Client: The target is a RICIN domain-containing protein from Streptomyces, possibly just one domain of it: MRTSMVAVLLGLSLAGAVATPATGASAPIVPTNLTKLLNVNSDKCADVEAWSLENGAAVHQWSCRHDNAKNQQWTFARSKSDPRYWNVVNFNSTKCLDIEGPSYADGAKVHQWECYGGASQDWSVENVGGGTDEFKLVNRYSGKCMDVEGASKDDGARIHQWTCRDVNNGNQRWKFYTD

The starting binder is a nanobody: EVQLVESGGGLVQAGDSLRLSCTASGRTSSIKFAAWFRQAPGKEREFVSVIMKITGVADYADSVRGRFSISADSAKNTVYLQMNSLKPEDTAVYYCAVVTVLRGESPGDPERYDHWGQGTQVTVSS

Modelled complex:
Amino acid sequence: MRTSMVAVLLGLSLAGAVATPATGASAPIVPTNLTKLLNVNSDKCADVEAWSLENGAAVHQWSCRHDNAKNQQWTFARSKSDPRYWNVVNFNSTKCLDIEGPSYADGAKVHQWECYGGASQDWSVENVGGGTDEFKLVNRYSGKCMDVEGASKDDGARIHQWTCRDVNNGNQRWKFYTD
Amino acid sequence: EVQLVESGGGLVQAGDSLRLSCTASGRTSSIKFAAWFRQAPGKEREFVSVIMKITGVADYADSVRGRFSISADSAKNTVYLQMNSLKPEDTAVYYCAVVTVLRGESPGDPERYDHWGQGTQVTVSS
């Protein structure tokens, strides 16, 4: 019963025996300031269509703007219902990233809606592996990923939810991006 | 339906700090943004800082970034502007403003704000 046990236990769980790295530090640090959400496939930003302030307005991808366009600026707040998750709030509209319906279906629209504390407005920021700054946004309600339809690289391409995939094109992978 | 009262203005010397307060009353639960604007004589009213109520995330004009800090105390319905390293060019009337009904296109645009305080004078001498 000696103090040397503590240092050895922390240091010696080297070779794949300890699952600690897989549990503790898998996702990028979520910023405490404004951020854009950059799609890895397209290099475009999640954007509330037409600068809309309305419930149900589509979130699509659009060329990232560098003129402080606030409809592409998002804030992350811990979900009050479950602090393992985030509410993703548009700075222009004050509305939450949400799944229309809500729905369990692939292809359900990603839109904005007044924040009301439902599971469809709770998102996890999940590591994609490889020690990168890339992540998936996974909806708590559906378990599905924020996804650019058809892996499009076009402005105005629809963003929806889709079964999370381990694909190399990056249309379900996002980065935090600030100027 | 929302009334705003600024306080904390005054005369200070360059390099000093000053803290402004803005206390809201009325239907304060409807507030979505609180902001500070300022207006120097002969100039247009300019954006200083904004805080989003739901997330507590702030943004700043470039001229004050790193020197000024906006914060909120929801229990007191009060928004603060901590102003550090003050310069003569910070001399202005400072206005508190809030958004309760979303309108307009830009959070830095004074047209978006539907309730305003009467203003408090800040004078920075060299």

Where does it sit?

Consultant: All structures and outcomes here are computed, and none is measured. Numbering runs sequentially along each chain, without an antibody scheme. The site combines target strand residues, including Thr75, Val89 and Thr94, with loop residues such as Leu34, Lys70, Phe91 and Asn92. Binder Phe33 in CDR1, Val50 and Met52 in CDR2, and Pro107 in CDR3 gather around target Phe91. Each step is compared with the parent sequence, the best design so far.

Client: The first step pairs F33I with V57F. Binder Phe33 touches target Phe91 and Thr94, while Val57 in CDR2 meets target Asn33, Leu34 and Thr75. Does this variant hold on more tightly?

Consultant: Seemingly not; its predicted grip loosens greatly, and no reliable placement emerges. Either replacement could be responsible.

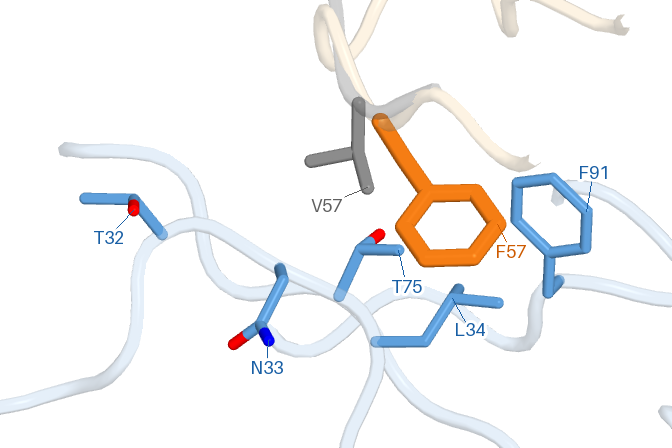
V57F overlaid on the parent complex near target Asn33, Leu34 and Thr75, with the old side chain gray, the new orange and target residues blue. Here and below, any dashes link polar atoms that lie close in one sampled model; the text goes by what most predictions agree on, which may be fewer bonds.

Client: Next come I54R and L102Y. Binder Ile54 in CDR2 rests on target Cys115, and Leu102 in CDR3 on target Leu53, Ser93 and Thr94. Should this count as a gain of binding?

Consultant: No, it is predicted to lose heavily, with no dependable complex. Charge or extra bulk may suit these aliphatic positions poorly.

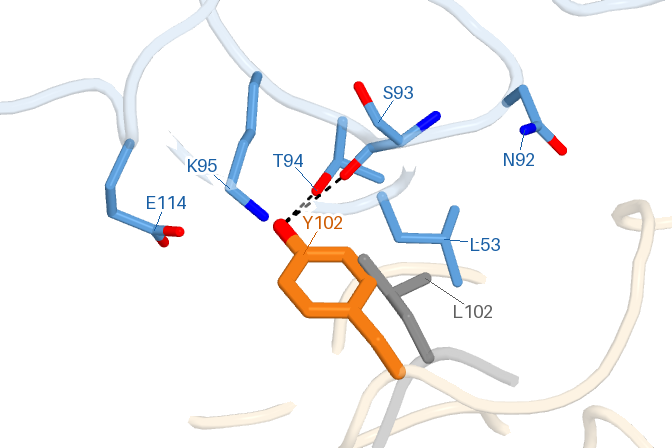
L102Y beside target Leu53, Ser93 and Thr94.

Client: Does F33R alone, replacing the ring against target Phe91 and Thr94, strengthen binding?

Consultant: No, modelled binding gets much weaker and the arrangement becomes uncertain. A long, charged side chain probably fits badly beside the target's aromatic ring.

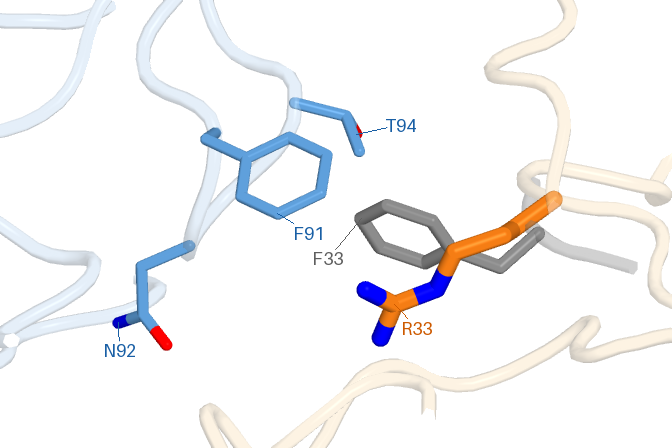
F33R with target Phe91, Asn92 and Thr94.

Client: Take F33W, M52L and E105K. Binder Phe33 and Met52 share target Phe91 and Thr94, Met52 also reaches Val89, and Glu105 in CDR3 grazes target Trp51 and Asn92. What's the outcome?

Consultant: A large predicted reduction, without a trustworthy structure. Reshaping two neighbours of Phe91 may spoil the fit, but no replacement is isolated.

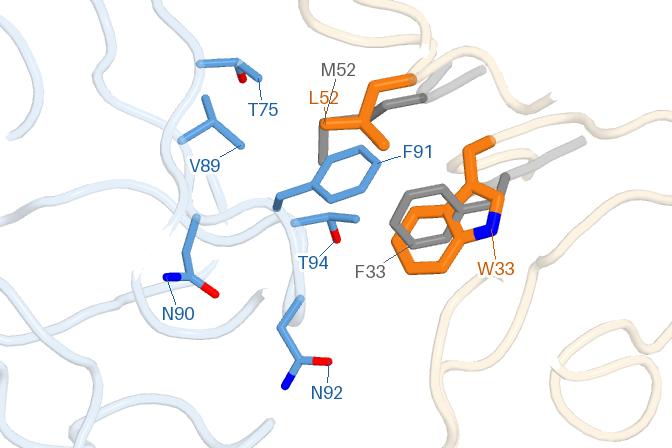
M52L and F33W around target Val89, Phe91 and Thr94.

Client: What's the verdict on F33Q with E105R, replacing that same ring and lightly touching glutamate?

Consultant: Favourable: predicted binding improves, making this the parent sequence. Binder Gln33 hydrogen-bonds to the backbone of target Phe91 and still touches Thr94. Binder Lys32 also reaches Thr94, while Arg105 only brushes target Asn92. The hydrogen bond may compensate for the lost ring, though either replacement could supply the gain.

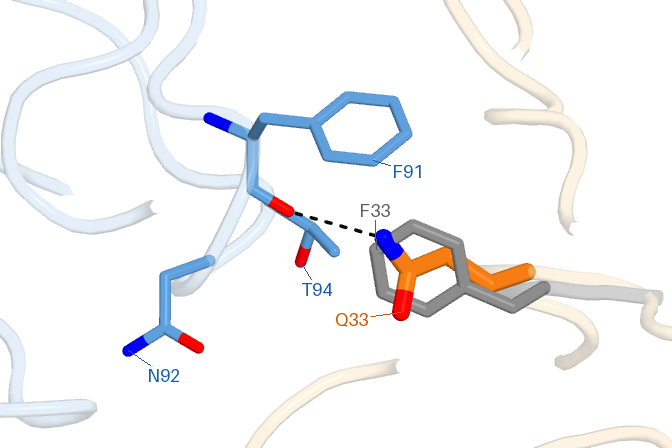
F33Q beside target Phe91, Asn92 and Thr94.

Client: Now D59E and R103N. Binder Asp59 in CDR2 forms a salt bridge with target Lys70 and touches Leu34 and Phe91; Arg103 in CDR3 skims target Leu53. Is the hold tighter?

Consultant: Seemingly not; it is predicted to be far looser, with no settled placement. Glutamate keeps the charge, so its extra length may matter, unless R103N is the cause.

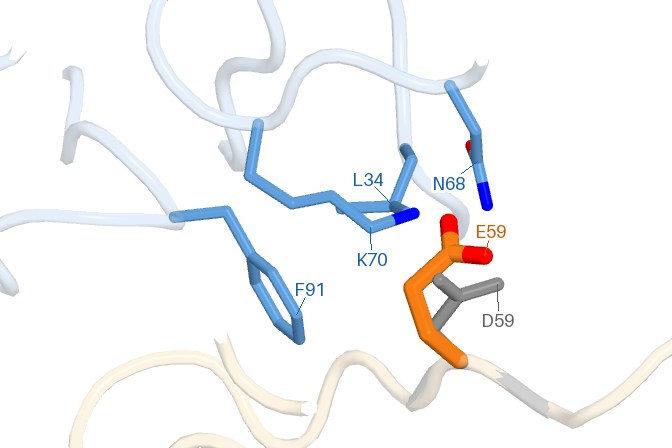
D59E overlaid on the parent complex near target Leu34, Lys70 and Phe91.

Client: V57M lengthens the side chain against target Asn33, Leu34 and Thr75. Is that a gain?

Consultant: No, the model shows a large loss. Binder Met57 keeps those partners and adds target Thr32 and Phe91, while binder Lys32 leaves Thr94. Touching more need not mean fitting better: this spot probably prefers something compact.

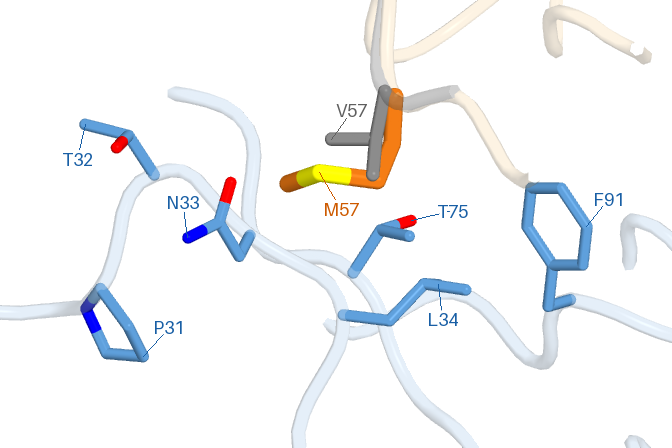
V57M among target Thr32, Asn33, Leu34, Thr75 and Phe91.

Client: Consider T55Q and P107D. Binder Thr55 in CDR2 hydrogen-bonds to target Thr75 and contacts Phe76, Ala77 and Val89. Pro107 lies against target Lys70, Phe91 and Asn92. Do they strengthen binding?

Consultant: No, predicted binding is much weaker, and no convincing complex forms. Glutamine may be too long against the strands, or losing proline may slacken CDR3.

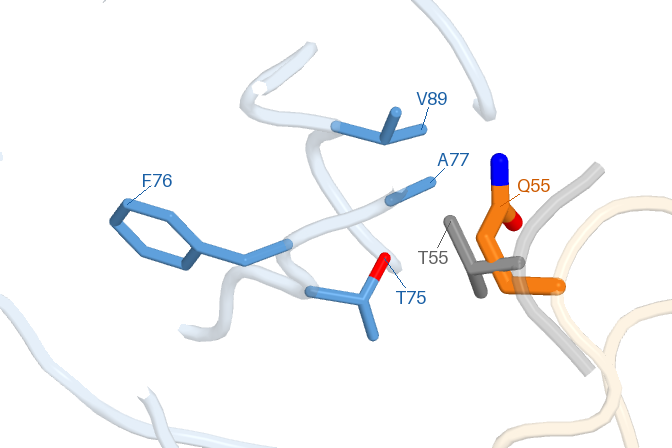
T55Q near target Thr75, Phe76, Ala77 and Val89.

Client: What comes of I54V with R112S? Binder Ile54 touches target Cys115, and Arg112 in CDR3 hydrogen-bonds to target Asn92, including its backbone.

Consultant: A steep computed reduction, with the binder's position unresolved. Both side chains shrink, and serine probably cannot span the distance arginine does.

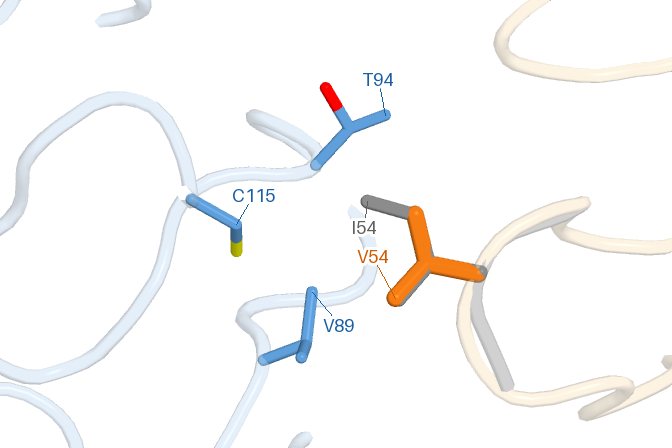
I54V overlaid on the parent complex near target Val89, Thr94 and Cys115.

Client: And the verdict on M52I, where methionine touches target Val89, Phe91 and Thr94?

Consultant: Unfavourable, with much weaker predicted binding. Binder Ile52 keeps Phe91 and Thr94 but loses Val89, which binder Ile54 picks up. Binder Gln33 loses its hydrogen bond, and Lys32 its contact with Thr94. Methionine's flexible, unbranched reach seems important here.

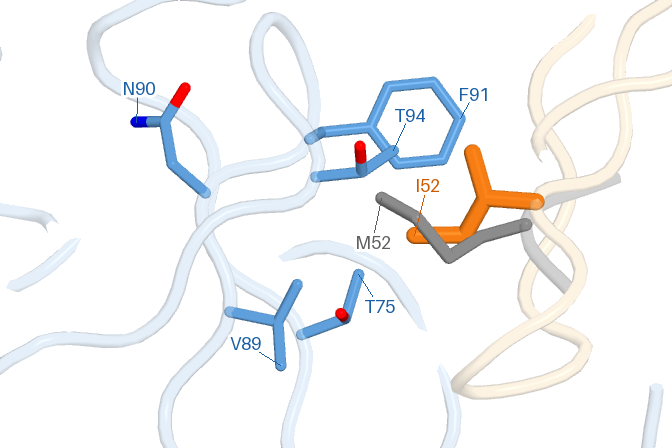
M52I with target Val89, Phe91 and Thr94.

Client: D59P and L102Q replace the partner of target Lys70 and the leucine now against target Ser93 and Thr94. Does the variant grip harder?

Consultant: Seemingly not; the modelled grip weakens sharply, leaving no credible arrangement. Proline cannot form the salt bridge and glutamine makes a nonpolar contact polar, so both are suspects.

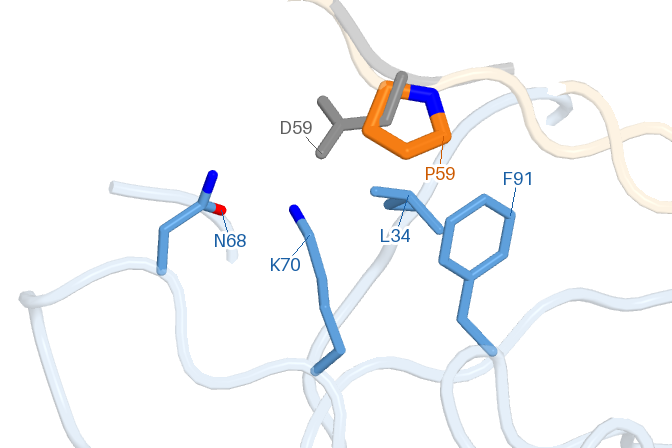
D59P overlaid on the parent complex near target Leu34, Lys70 and Phe91.

Client: Binder Gly108 in CDR3 has no consistent contact with the target. Is G108L a gain-of-binding variant?

Consultant: Yes, it gains predicted binding and becomes the parent sequence. Binder Leu108 settles against target Lys70, although binder Lys32 loses Thr94. Lysine has a hydrocarbon stem beneath its charge, which leucine plausibly covers.

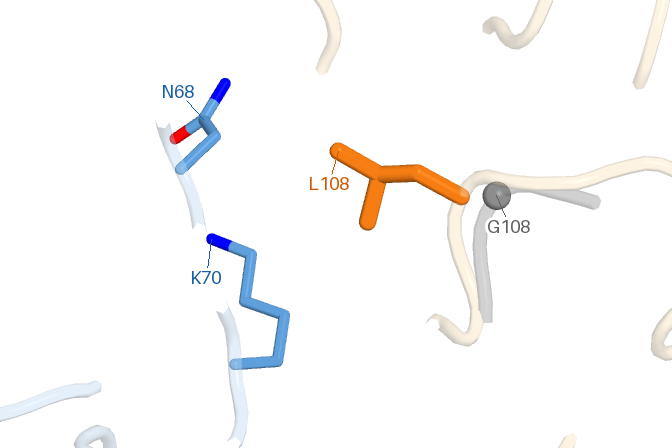
G108L beside target Asn68 and Lys70.

Client: Next are Q33F, I54L and D109G. Binder Gln33 bonds to the backbone of target Phe91 and touches Thr94, Ile54 meets target Cys115, and Asp109 in CDR3 has no lasting contact. Does binding strengthen?

Consultant: Yes, in the prediction, and this is the new parent sequence. The restored Phe33 trades the hydrogen bond for packing against target Phe91 and keeps Thr94. Binder Leu54 touches both Val89 and Cys115, while Gly109 stays clear of the target. Broader nonpolar contact may help, but the credit cannot be divided.

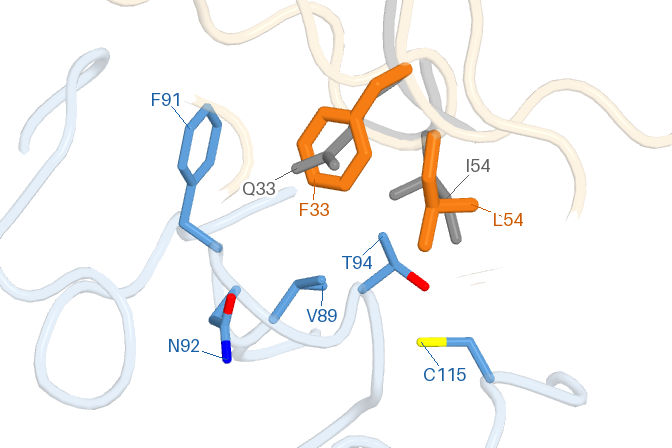
Q33F and I54L with target Val89, Phe91, Thr94 and Cys115.

Client: What's the outcome of L102M, R105L and R112T? Binder Leu102 now touches target Leu53 and Ser93, Arg105 rests on Trp51, and Arg112 hydrogen-bonds to Asn92.

Consultant: A large predicted reduction. Binder Met102 keeps only Leu53, Leu105 leaves Trp51 and just brushes Asn92, and Thr112 has no stable contact. The lost hydrogen bonds are a likely contributor, though all three positions give something up.

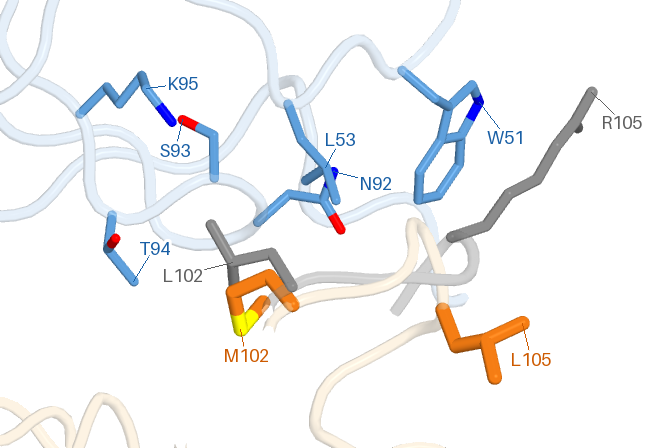
L102M and R105L near target Trp51, Leu53, Asn92 and Ser93.

Client: What's the verdict on M52T, T55S and D59T? Binder Met52 covers target Val89, Phe91 and Thr94, Thr55 meets Thr75 and Val89, and Asp59 pairs with Lys70.

Consultant: Unfavourable: expected binding is far weaker, with no reliable structure. Trimming two packing side chains while removing the salt bridge probably leaves CDR2 too little to hold with.

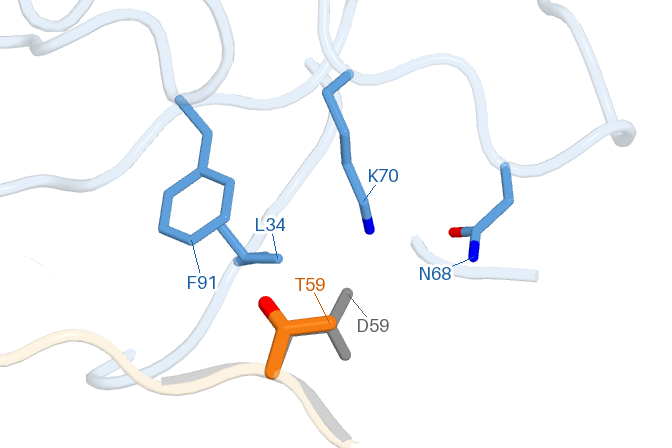
D59T overlaid on the parent complex near target Leu34, Lys70 and Phe91.

Client: V57L adds one carbon to the valine against target Asn33, Leu34 and Thr75. Does it hold more tightly?

Consultant: Seemingly not; its predicted grip loosens. Binder Leu57 has the same partners, so the contacts don't explain it. A preference for valine's compact shape would also fit the methionine and phenylalanine variants.

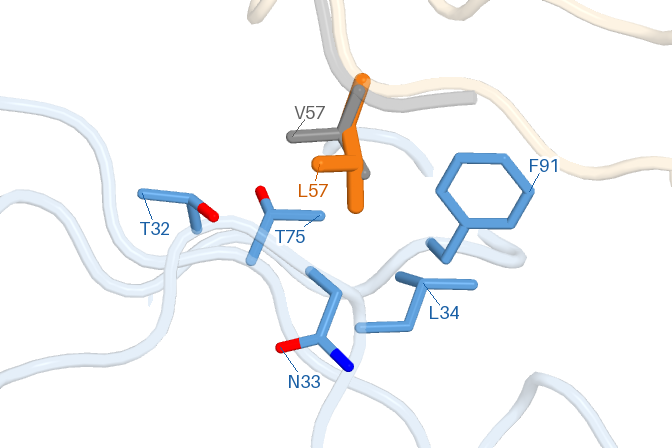
V57L beside target Asn33, Leu34 and Thr75.

Client: Which design is best overall?

Consultant: The one from step thirteen, carrying I54L, E105R, G108L and D109G, with Phe33 restored. It is predicted to bind far better than the start, with a confidently modelled interface: EVQLVESGGGLVQAGDSLRLSCTASGRTSSIKFAAWFRQAPGKEREFVSVIMKLTGVADYADSVRGRFSISADSAKNTVYLQMNSLKPEDTAVYYCAVVTVLRGRSPLGPERYDHWGQGTQVTVSS

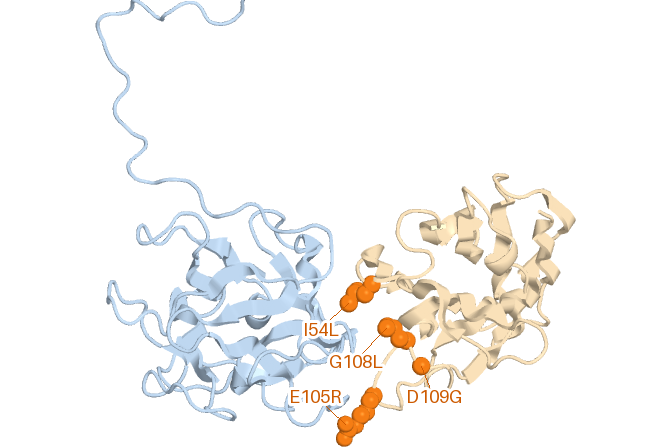
The final complex, with the target pale blue, the binder pale orange and side chains that differ from the start as orange spheres.

Client: What does this target want from a binder?

Consultant: The predictions favor nonpolar cover for target Phe91 from binder Phe33, Val50, Met52 and Pro107, with glutamine also workable at 33. In CDR2 they favor flexible methionine at 52 and compact valine at 57. The best design also has Leu54 across target Val89 and Cys115, Thr55 against the strands, and Leu102 and Arg105 on target Leu53 and Trp51.

Target Lys70 appears to want both a short acid, binder Asp59, and a nonpolar neighbour, Leu108, the only replacement that helps on its own. Target Asn92 seems to want a long hydrogen-bond donor, binder Arg112.

The predictions argue against arginine at 33, isoleucine at 52 and anything larger than valine at 57. Replacing Thr55, Asp59, Leu102, Pro107 or Arg112 also looks risky, though that evidence comes only from combined replacements.